On the DUF769 domain-containing protein from Xylella fastidiosa, this 63-residue minibinder covers the edges of two strands and a largely hydrophobic surface between them, bordered by a helix.

The target sequence: YSNTSNTYQPDGTVLRNPDGTPQKKMDKWWKFNPLCKAEFAGGNGIYFGIRSAASESIETYLQKTIELVSAPDRDYKSHRFIEAPRTETRWGNTWTWFSAYLPSPVGDGMEIWMTPIGDSGYYVRVHMNFIEAARQKNTEDYQRARKLMDGILQSVVIQKQ

The starting binder: MIVLKVKVDGAEFAIEPDPDDPNTLIIAEREKDEDGNEIYVIRERVTLDPGDELVIVVNLSDE

Folding the sequences together gives this model.
């Protein structure tokens, strides 16, 4: 892969397209890759995702989650919603969200927020894994995860241009 | 055209469909040019097939 970089004029200024954006040249492909080493309380992680609704709509994902939470738990752990699924308008977007206790190799708590990207056929899915005990004790690691998750959610803007 | 903007760990991104290929998402990061004007640097173009998901993994660099 290669990425693009700015094209510079001889006087050092950035050459721009008519819409005001920098004119790019192929240089090297850039992997969009924030550092991913800060884990909270053993397996916490935050993932900002964009998914095609044609492959799995918000409604289908939610129904599958409800079925998973309702399934018999044969390993002596109870699946449950910590916050039942709901849809509400917050920070200028219509979010469908929930949190659940669903043990996995990456943690036992999960919080999902989803909002359509207009009529584009895509939607945002923001996912935080956490350790439920850390959430209940409001540990310092959980507080850091919470703050970052809230910051991401509050910053999402969807604009028609 | 619809533009999604999000701030992840202090970095600001704009994500929009490629006008020449609606199945491709352009991911750009907000920076300042040498004149101090806001610009978006294209970081990645991602074509999403059915079943694909674009994921931006959040790092906590202050730890």
């Amino acid at each position: 892969y290669s990425n693009t970089s700015n094209t510079y004029q001889p006087d050092g200024t950035v050459l721009r397209n008519p819409d005001g954006t920098p004119q790019k040249k192929m240089d090297k492909w850039w992997k969009f890759n924030p550092l991913c080493k800060a884990e909270f309380a053993g397996g916490n992680g935050i993932y900002f995702g964009i998914r095609s609704a044609a492959s799995e709509s918000i409604e289908t994902y939610l129904q599958k989650t409800i079925e998973l939470v309702s399934a018999p738990d044969r390993d002596y752990k109870s699946h449950r919603f910590i916050e039942a699924p709901r849809t509400e308008t917050r920070w200028g977007n219509t979010w469908t969200w929930f949190s659940a206790y669903l043990p996995s190799p990456v943690g036992d708590g999960m919080e999902i927020w989803m909002t359509p990207i207009g009529d584009s056929g895509y939607y945002v899915r923001v996912h935080m894994n956490f350790i439920e005990a850390a959430r209940q004790k409001n540990t310092e690691d959980y507080q850091r995860a919470r703050k970052l998750m809230d910051g991401i959610l509050q910053s999402v803007v969807i604009q028609k241009q | 055209m619809i533009v999604l903007k999000v701030k992840v760990d202090g970095a600001e991104f704009a994500i929009e469909p490629d006008p020449d290929d609606p199945n491709t998402l352009i991911i750009a990061e907000r920076e300042k040019d040498e004149d101090g004007n806001e610009i978006y640097v294209i970081r990645e173009r991602v074509t999403l097939d059915p079943g694909d998901e674009l994921v931006i993994v959040v790092n906590l660099s202050d730890e």

All structures and binding outcomes here are computed predictions, not measurements. Each variant is compared with the reference, the best design so far, and every swap is in the binder.

## Val55Leu

Binder Val55 lies in a strand, against target Tyr47. Is Val55Leu harmful or helpful to the complex?

Neither: it is predicted to be roughly neutral, so valine stays. Leucine leaves Tyr47 and only grazes other target residues, including Phe48 and Gly49. A slightly larger hydrocarbon seems tolerable here.

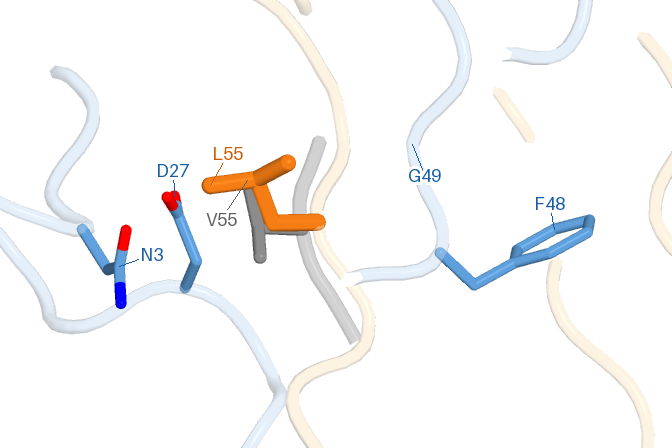
Val55Leu near target Asn3, Asp27, Phe48 and Gly49, with the old side chain gray, the new one orange and target residues blue. Here and below, any dashes link polar atoms that lie close in one sampled model; a bond that most other predictions lack is treated as absent in the text.

## Leu48Met

Binder Leu48 reaches from a loop to target Tyr122. Is Leu48Met expected to strengthen binding?

Yes, predicted binding improves, and this becomes the reference. Methionine keeps the Tyr122 contact while the binder shifts: its Ile2 reaches target Ser120, and its Glu53 switches salt bridge from target Arg51 to Arg125. The flexible, unbranched side chain may allow better seating.

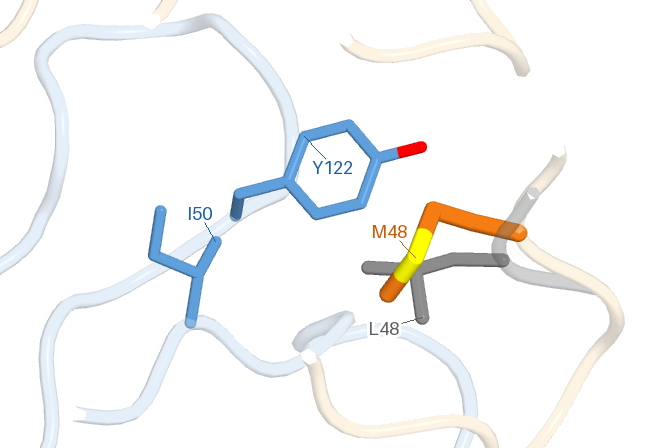
Leu48Met with target Ile50 and Tyr122.

## Leu54Lys

Binder strand residue Leu54 meets target Ile50 through both packing and a backbone hydrogen bond. Does Leu54Lys improve modelled binding?

No, it is predicted to bind worse, and leucine stays. Lysine finds no lasting contact, and the binder shifts, losing its salt bridge to target Arg125. A charge probably suits this hydrophobic spot poorly.

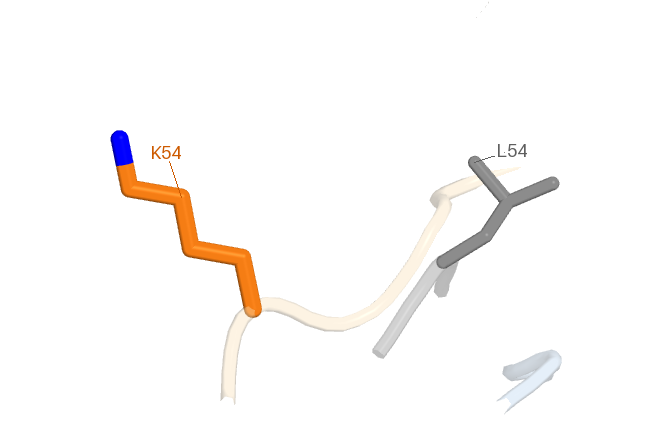
Leu54Lys, with no target residue close enough to draw.

## Met48Leu, Gly51Asp and Val57Thr

In the binder, loop residue Met48 touches target Tyr122, nearby Gly51 grazes target Ser55, and strand residue Val57 rests on target Trp30 and Tyr47. Do Met48Leu, Gly51Asp and Val57Thr together help or harm?

They harm the predicted complex and are dropped. Leu48 and Asp51 keep the same partners, while Thr57 moves to target Lys31 as the binder shifts. Undoing the helpful methionine plausibly contributes, though the swaps' shares cannot be separated.

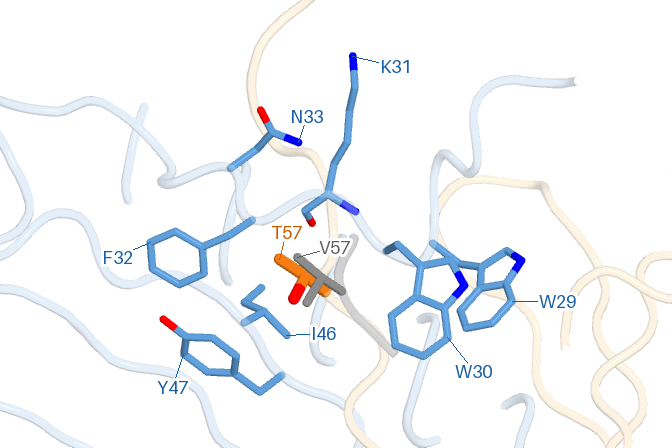
Val57Thr among target Trp30, Lys31 and Tyr47.

## Met1Leu, Phe13Met and Glu44Val

Binder Met1 pairs its backbone with target Gln161, while the binder's strand residues Phe13 and Glu44 have no consistent target partner. Are Met1Leu, Phe13Met and Glu44Val expected to strengthen binding?

No, the prediction is far worse, and the reference stands. No reliable placement of the binder emerges, so contacts cannot explain the loss.

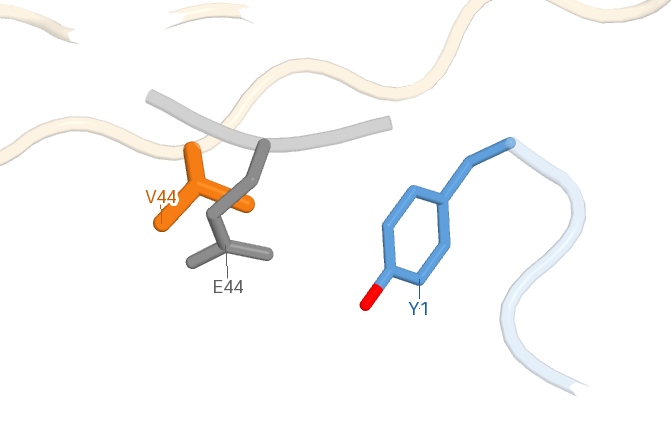
Glu44Val, overlaid on the reference pose, near target Tyr1.

## Met1Gln, Phe13Tyr and Ile42Trp

Binder Met1 has its backbone bond to target Gln161, and binder strand residues Phe13 and Ile42 make no sustained target contact. Do Met1Gln, Phe13Tyr and Ile42Trp make a better binder?

Yes, predicted binding goes up, and all three enter the reference. Gln1 keeps the bond, Tyr13 brushes target Lys28, and Trp42 lies against target Lys25 and Trp29. Its large ring may extend the interface, but the gain belongs to the combination.

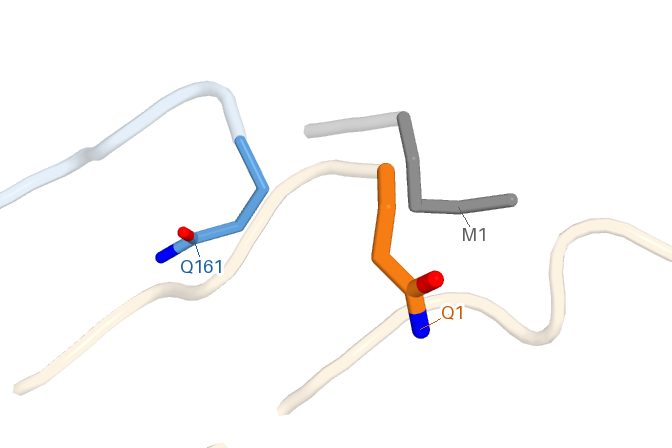
Met1Gln beside target Gln161.

## Asn59Arg

Binder loop residue Asn59 just reaches target Asn44. Is Asn59Arg harmful or helpful?

Neither, by prediction, so asparagine stays. Arginine leans on target Tyr1, while binder Trp42 loses target Lys25. Small gains and losses may cancel.

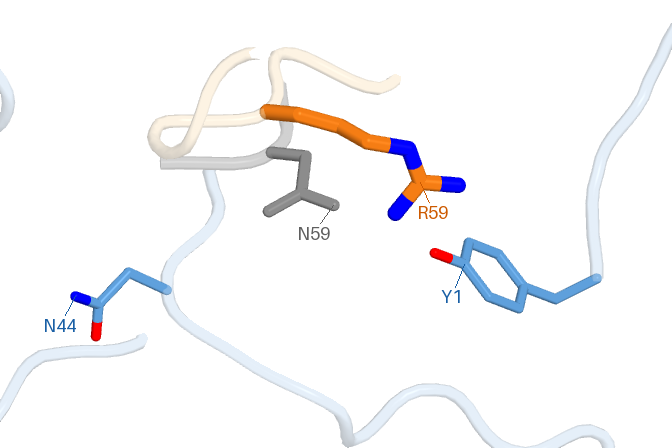
Asn59Arg with target Tyr1 and Asn44.

## Leu60Pro

Binder Leu60, in the terminal loop, contacts target Gly45, Ile46 and Ala145. Is Leu60Pro expected to strengthen binding?

Yes, computed binding improves, making this the reference. Proline sits against the target helix at Arg144, Ala145 and Leu148. Farther away, binder Asp9 gains a salt bridge to target Lys28, and binder Tyr13 meets target Trp29. The benefit may come from this wider adjustment as much as from local packing.

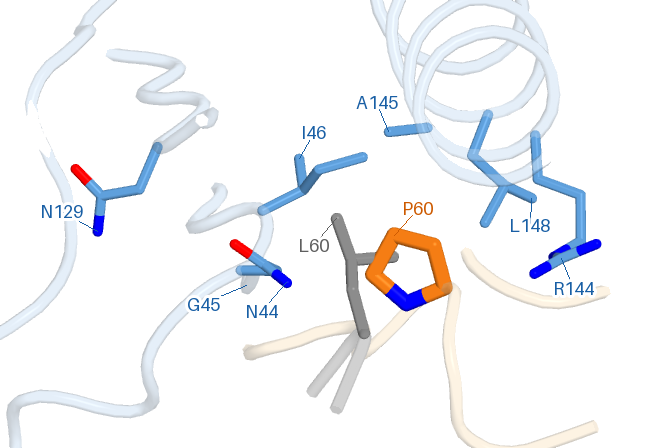
Leu60Pro with target Gly45, Ile46, Arg144, Ala145 and Leu148.

## Leu4Trp, Met48Ile and Leu54Val

Leu4, in the binder's first strand, nestles among target Phe48, Ile50, Ile117 and Val124. Binder Met48 touches target Tyr122, and binder Leu54 touches target Trp29 and Ile50. Do Leu4Trp, Met48Ile and Leu54Val improve modelled binding?

No, predicted binding is far worse, and none is kept. There is no trustworthy bound structure to inspect. Tryptophan could overcrowd the leucine's pocket, but any of the swaps may be responsible.

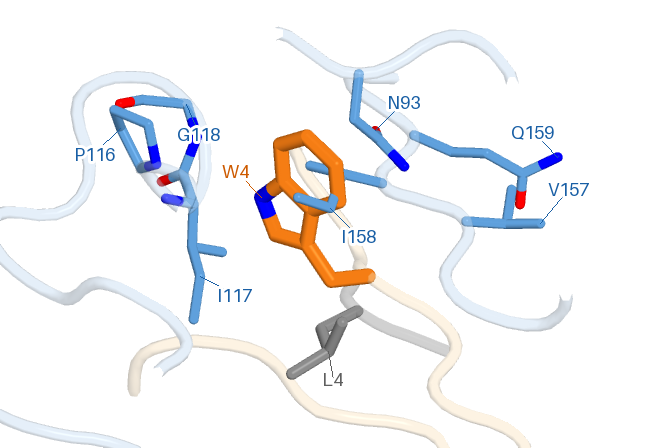
Leu4Trp, overlaid on the reference pose, near target Ile117, Val157 and Ile158.

## Thr24Val

Binder strand residue Thr24 skims target Tyr122. Does Thr24Val help or harm the complex?

Its predicted effect is about neutral, and threonine stays. Valine makes the same glancing contact, suggesting that the hydroxyl matters little here.

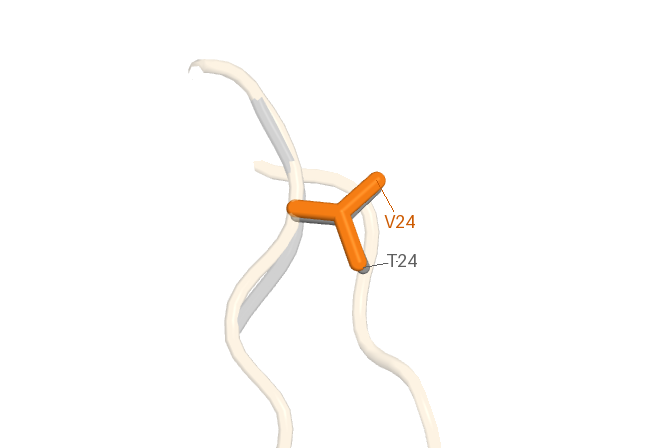
Thr24Val, with no target residue near enough to show.

## Asn23Tyr, Leu54Ala and Val55Gly

Binder loop residue Asn23 grazes target Tyr122. The binder's Leu54 covers target Trp29 and Ile50, and its Val55 meets target Tyr47. Are Asn23Tyr, Leu54Ala and Val55Gly expected to strengthen binding?

No, they are predicted to weaken it and are discarded. Tyr23 remains peripheral. Ala54 and Gly55 retain backbone bonds to target Ile50 and Trp30, respectively, but lose their side-chain packing. Less hydrophobic burial is a plausible cause, though no swap is isolated.

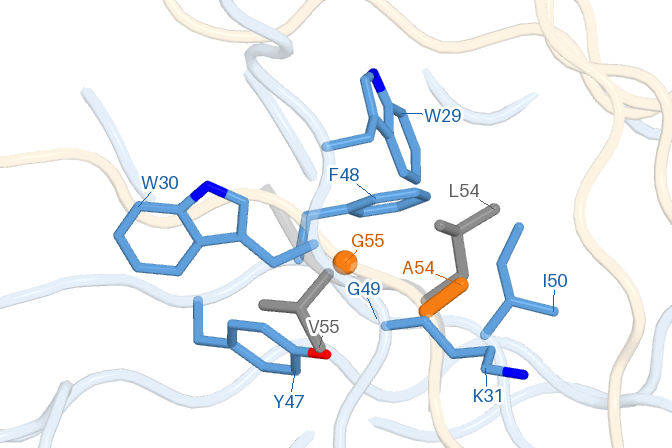
Val55Gly and Leu54Ala with target Trp29, Trp30, Tyr47 and Ile50.

## Val55Thr

Besides touching target Tyr47, binder Val55 pairs its backbone with target Trp30. Does Val55Thr make a better binder?

No, predicted binding is far worse, so valine stays. Threonine still touches Tyr47, but the Trp30 bond disappears and the binder shifts, losing its salt bridge to target Lys28. Because threonine and valine have similar shapes, the added polarity is the likely problem.

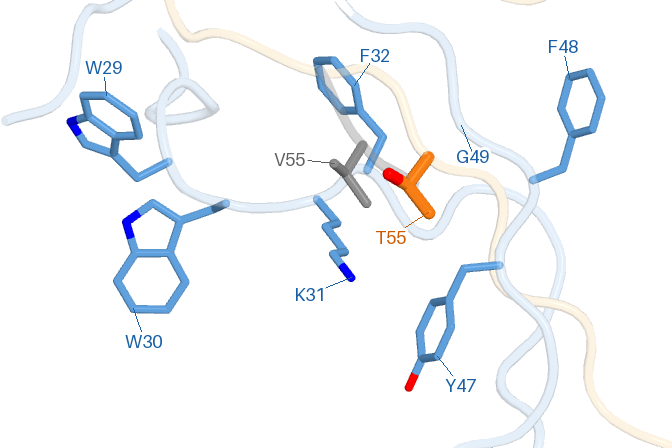
Val55Thr with target Trp30, Phe32 and Tyr47.

## Leu25Met

Binder strand residue Leu25 rests against target Tyr122. Is Leu25Met harmful or helpful?

It is harmful in the prediction, and leucine is retained. Methionine touches the same tyrosine, so the contacts leave the decline unexplained.

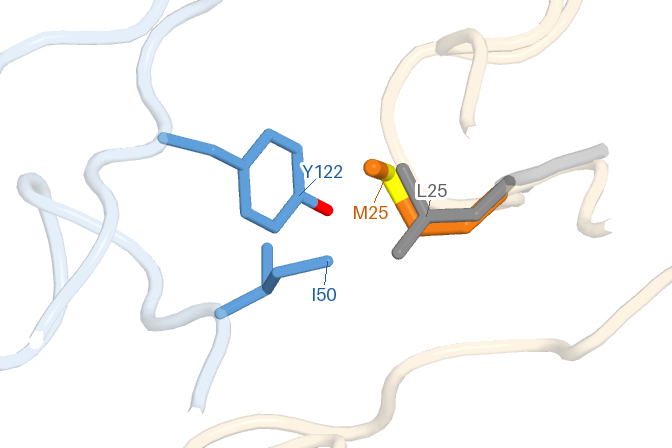
Leu25Met with target Ile50 and Tyr122.

## Pro60Trp

Binder Pro60 lies against target Arg144, Ala145 and Leu148. Is Pro60Trp expected to strengthen binding?

No, it is predicted to be about neutral, so proline stays. Tryptophan keeps Ala145 and exchanges the other helix contacts for target Asn44, Gly45 and Ile46, with a backbone bond to Asn44. These appear to be comparable ways of occupying the site.

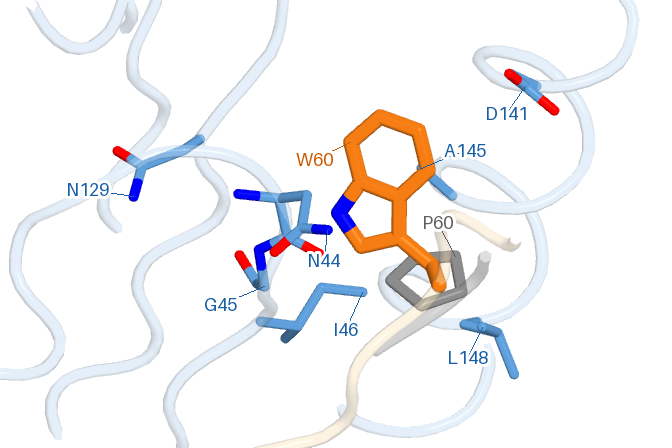
Pro60Trp with target Asn44, Gly45, Ile46 and Ala145.

## Gln1Met

Binder Gln1 both touches target Gln161 and pairs with its backbone. Does Gln1Met improve modelled binding?

No, predicted binding stays about the same, and glutamine remains. Methionine preserves the backbone bond, which needs no particular side chain. This suggests that the earlier three-swap gain owes more to Phe13Tyr, Ile42Trp or both.

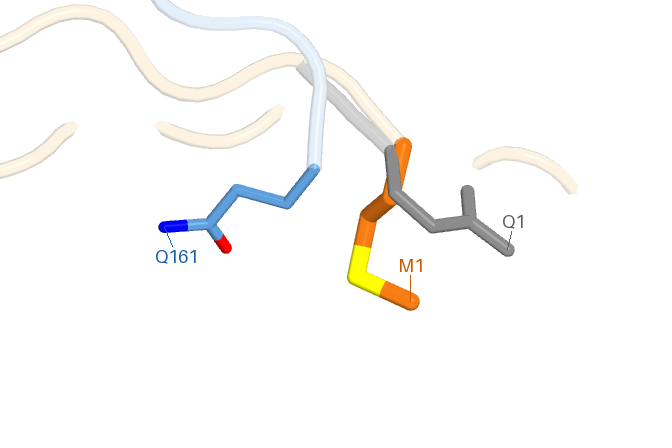
Gln1Met beside target Gln161.

## Val55Glu

Binder Val55 has its side chain on target Tyr47 and its backbone bonded to target Trp30. Is Val55Glu harmful or helpful?

It is predicted to be very harmful and is dropped. Glutamate reaches Tyr47 but loses the Trp30 bond, while binder Ile27 and Trp42 part from target Trp29. As with threonine, a polar group seems poorly accommodated among these aromatic residues.

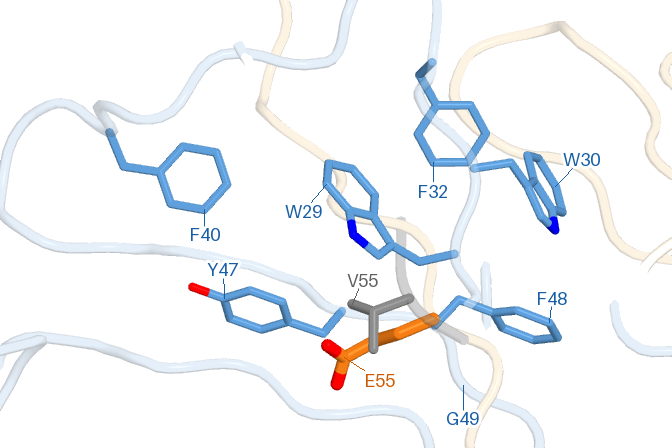
Val55Glu with target Trp29, Trp30, Phe32, Phe40 and Tyr47.

## What the target wants

The best design carries Met1Gln, Phe13Tyr, Ile42Trp, Leu48Met and Leu60Pro, and is predicted to bind far better than the start, with a confidently modelled interface.

Its sequence: QIVLKVKVDGAEYAIEPDPDDPNTLIIAEREKDEDGNEIYVWRERVTMDPGDELVIVVNPSDE

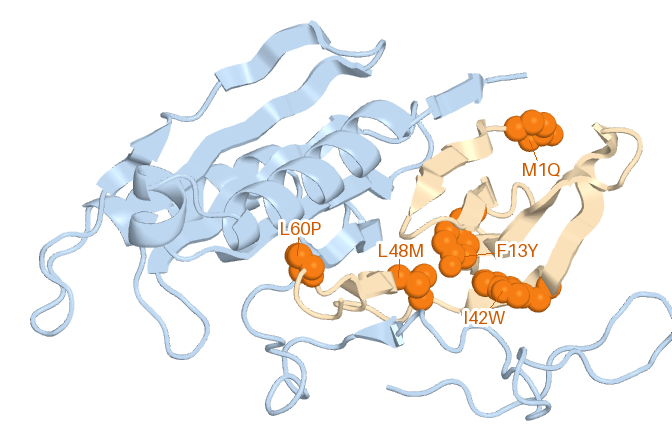
The final complex, with the target pale blue, the binder pale orange and side chains that differ from the start as orange spheres.

The predictions favor backbone pairing along both target edges: binder positions 1, 3 and 5 with target Gln161, Gln159 and Val157, and binder positions 54, 56 and 58 with target Ile50, Phe48 and Ile46. Aliphatic side chains accompany this pairing, with binder Leu4 and Leu54 on target Ile50 and binder Val55 on target Tyr47.

Around that core, they favor methionine at binder position 48 but leucine at 25, both against target Tyr122. The binder's aromatic Tyr13 and Trp42 are favored as a pair beside target Trp29, and either proline or tryptophan serves at position 60. Binder positions 1, 24 and 59 tolerate the single swaps tried.

Above all, the predictions disfavor polar or charged side chains at binder position 55. They also argue against lysine at 54 and, less certainly because the swaps come in groups, against shrinking 54 and 55 or enlarging 4.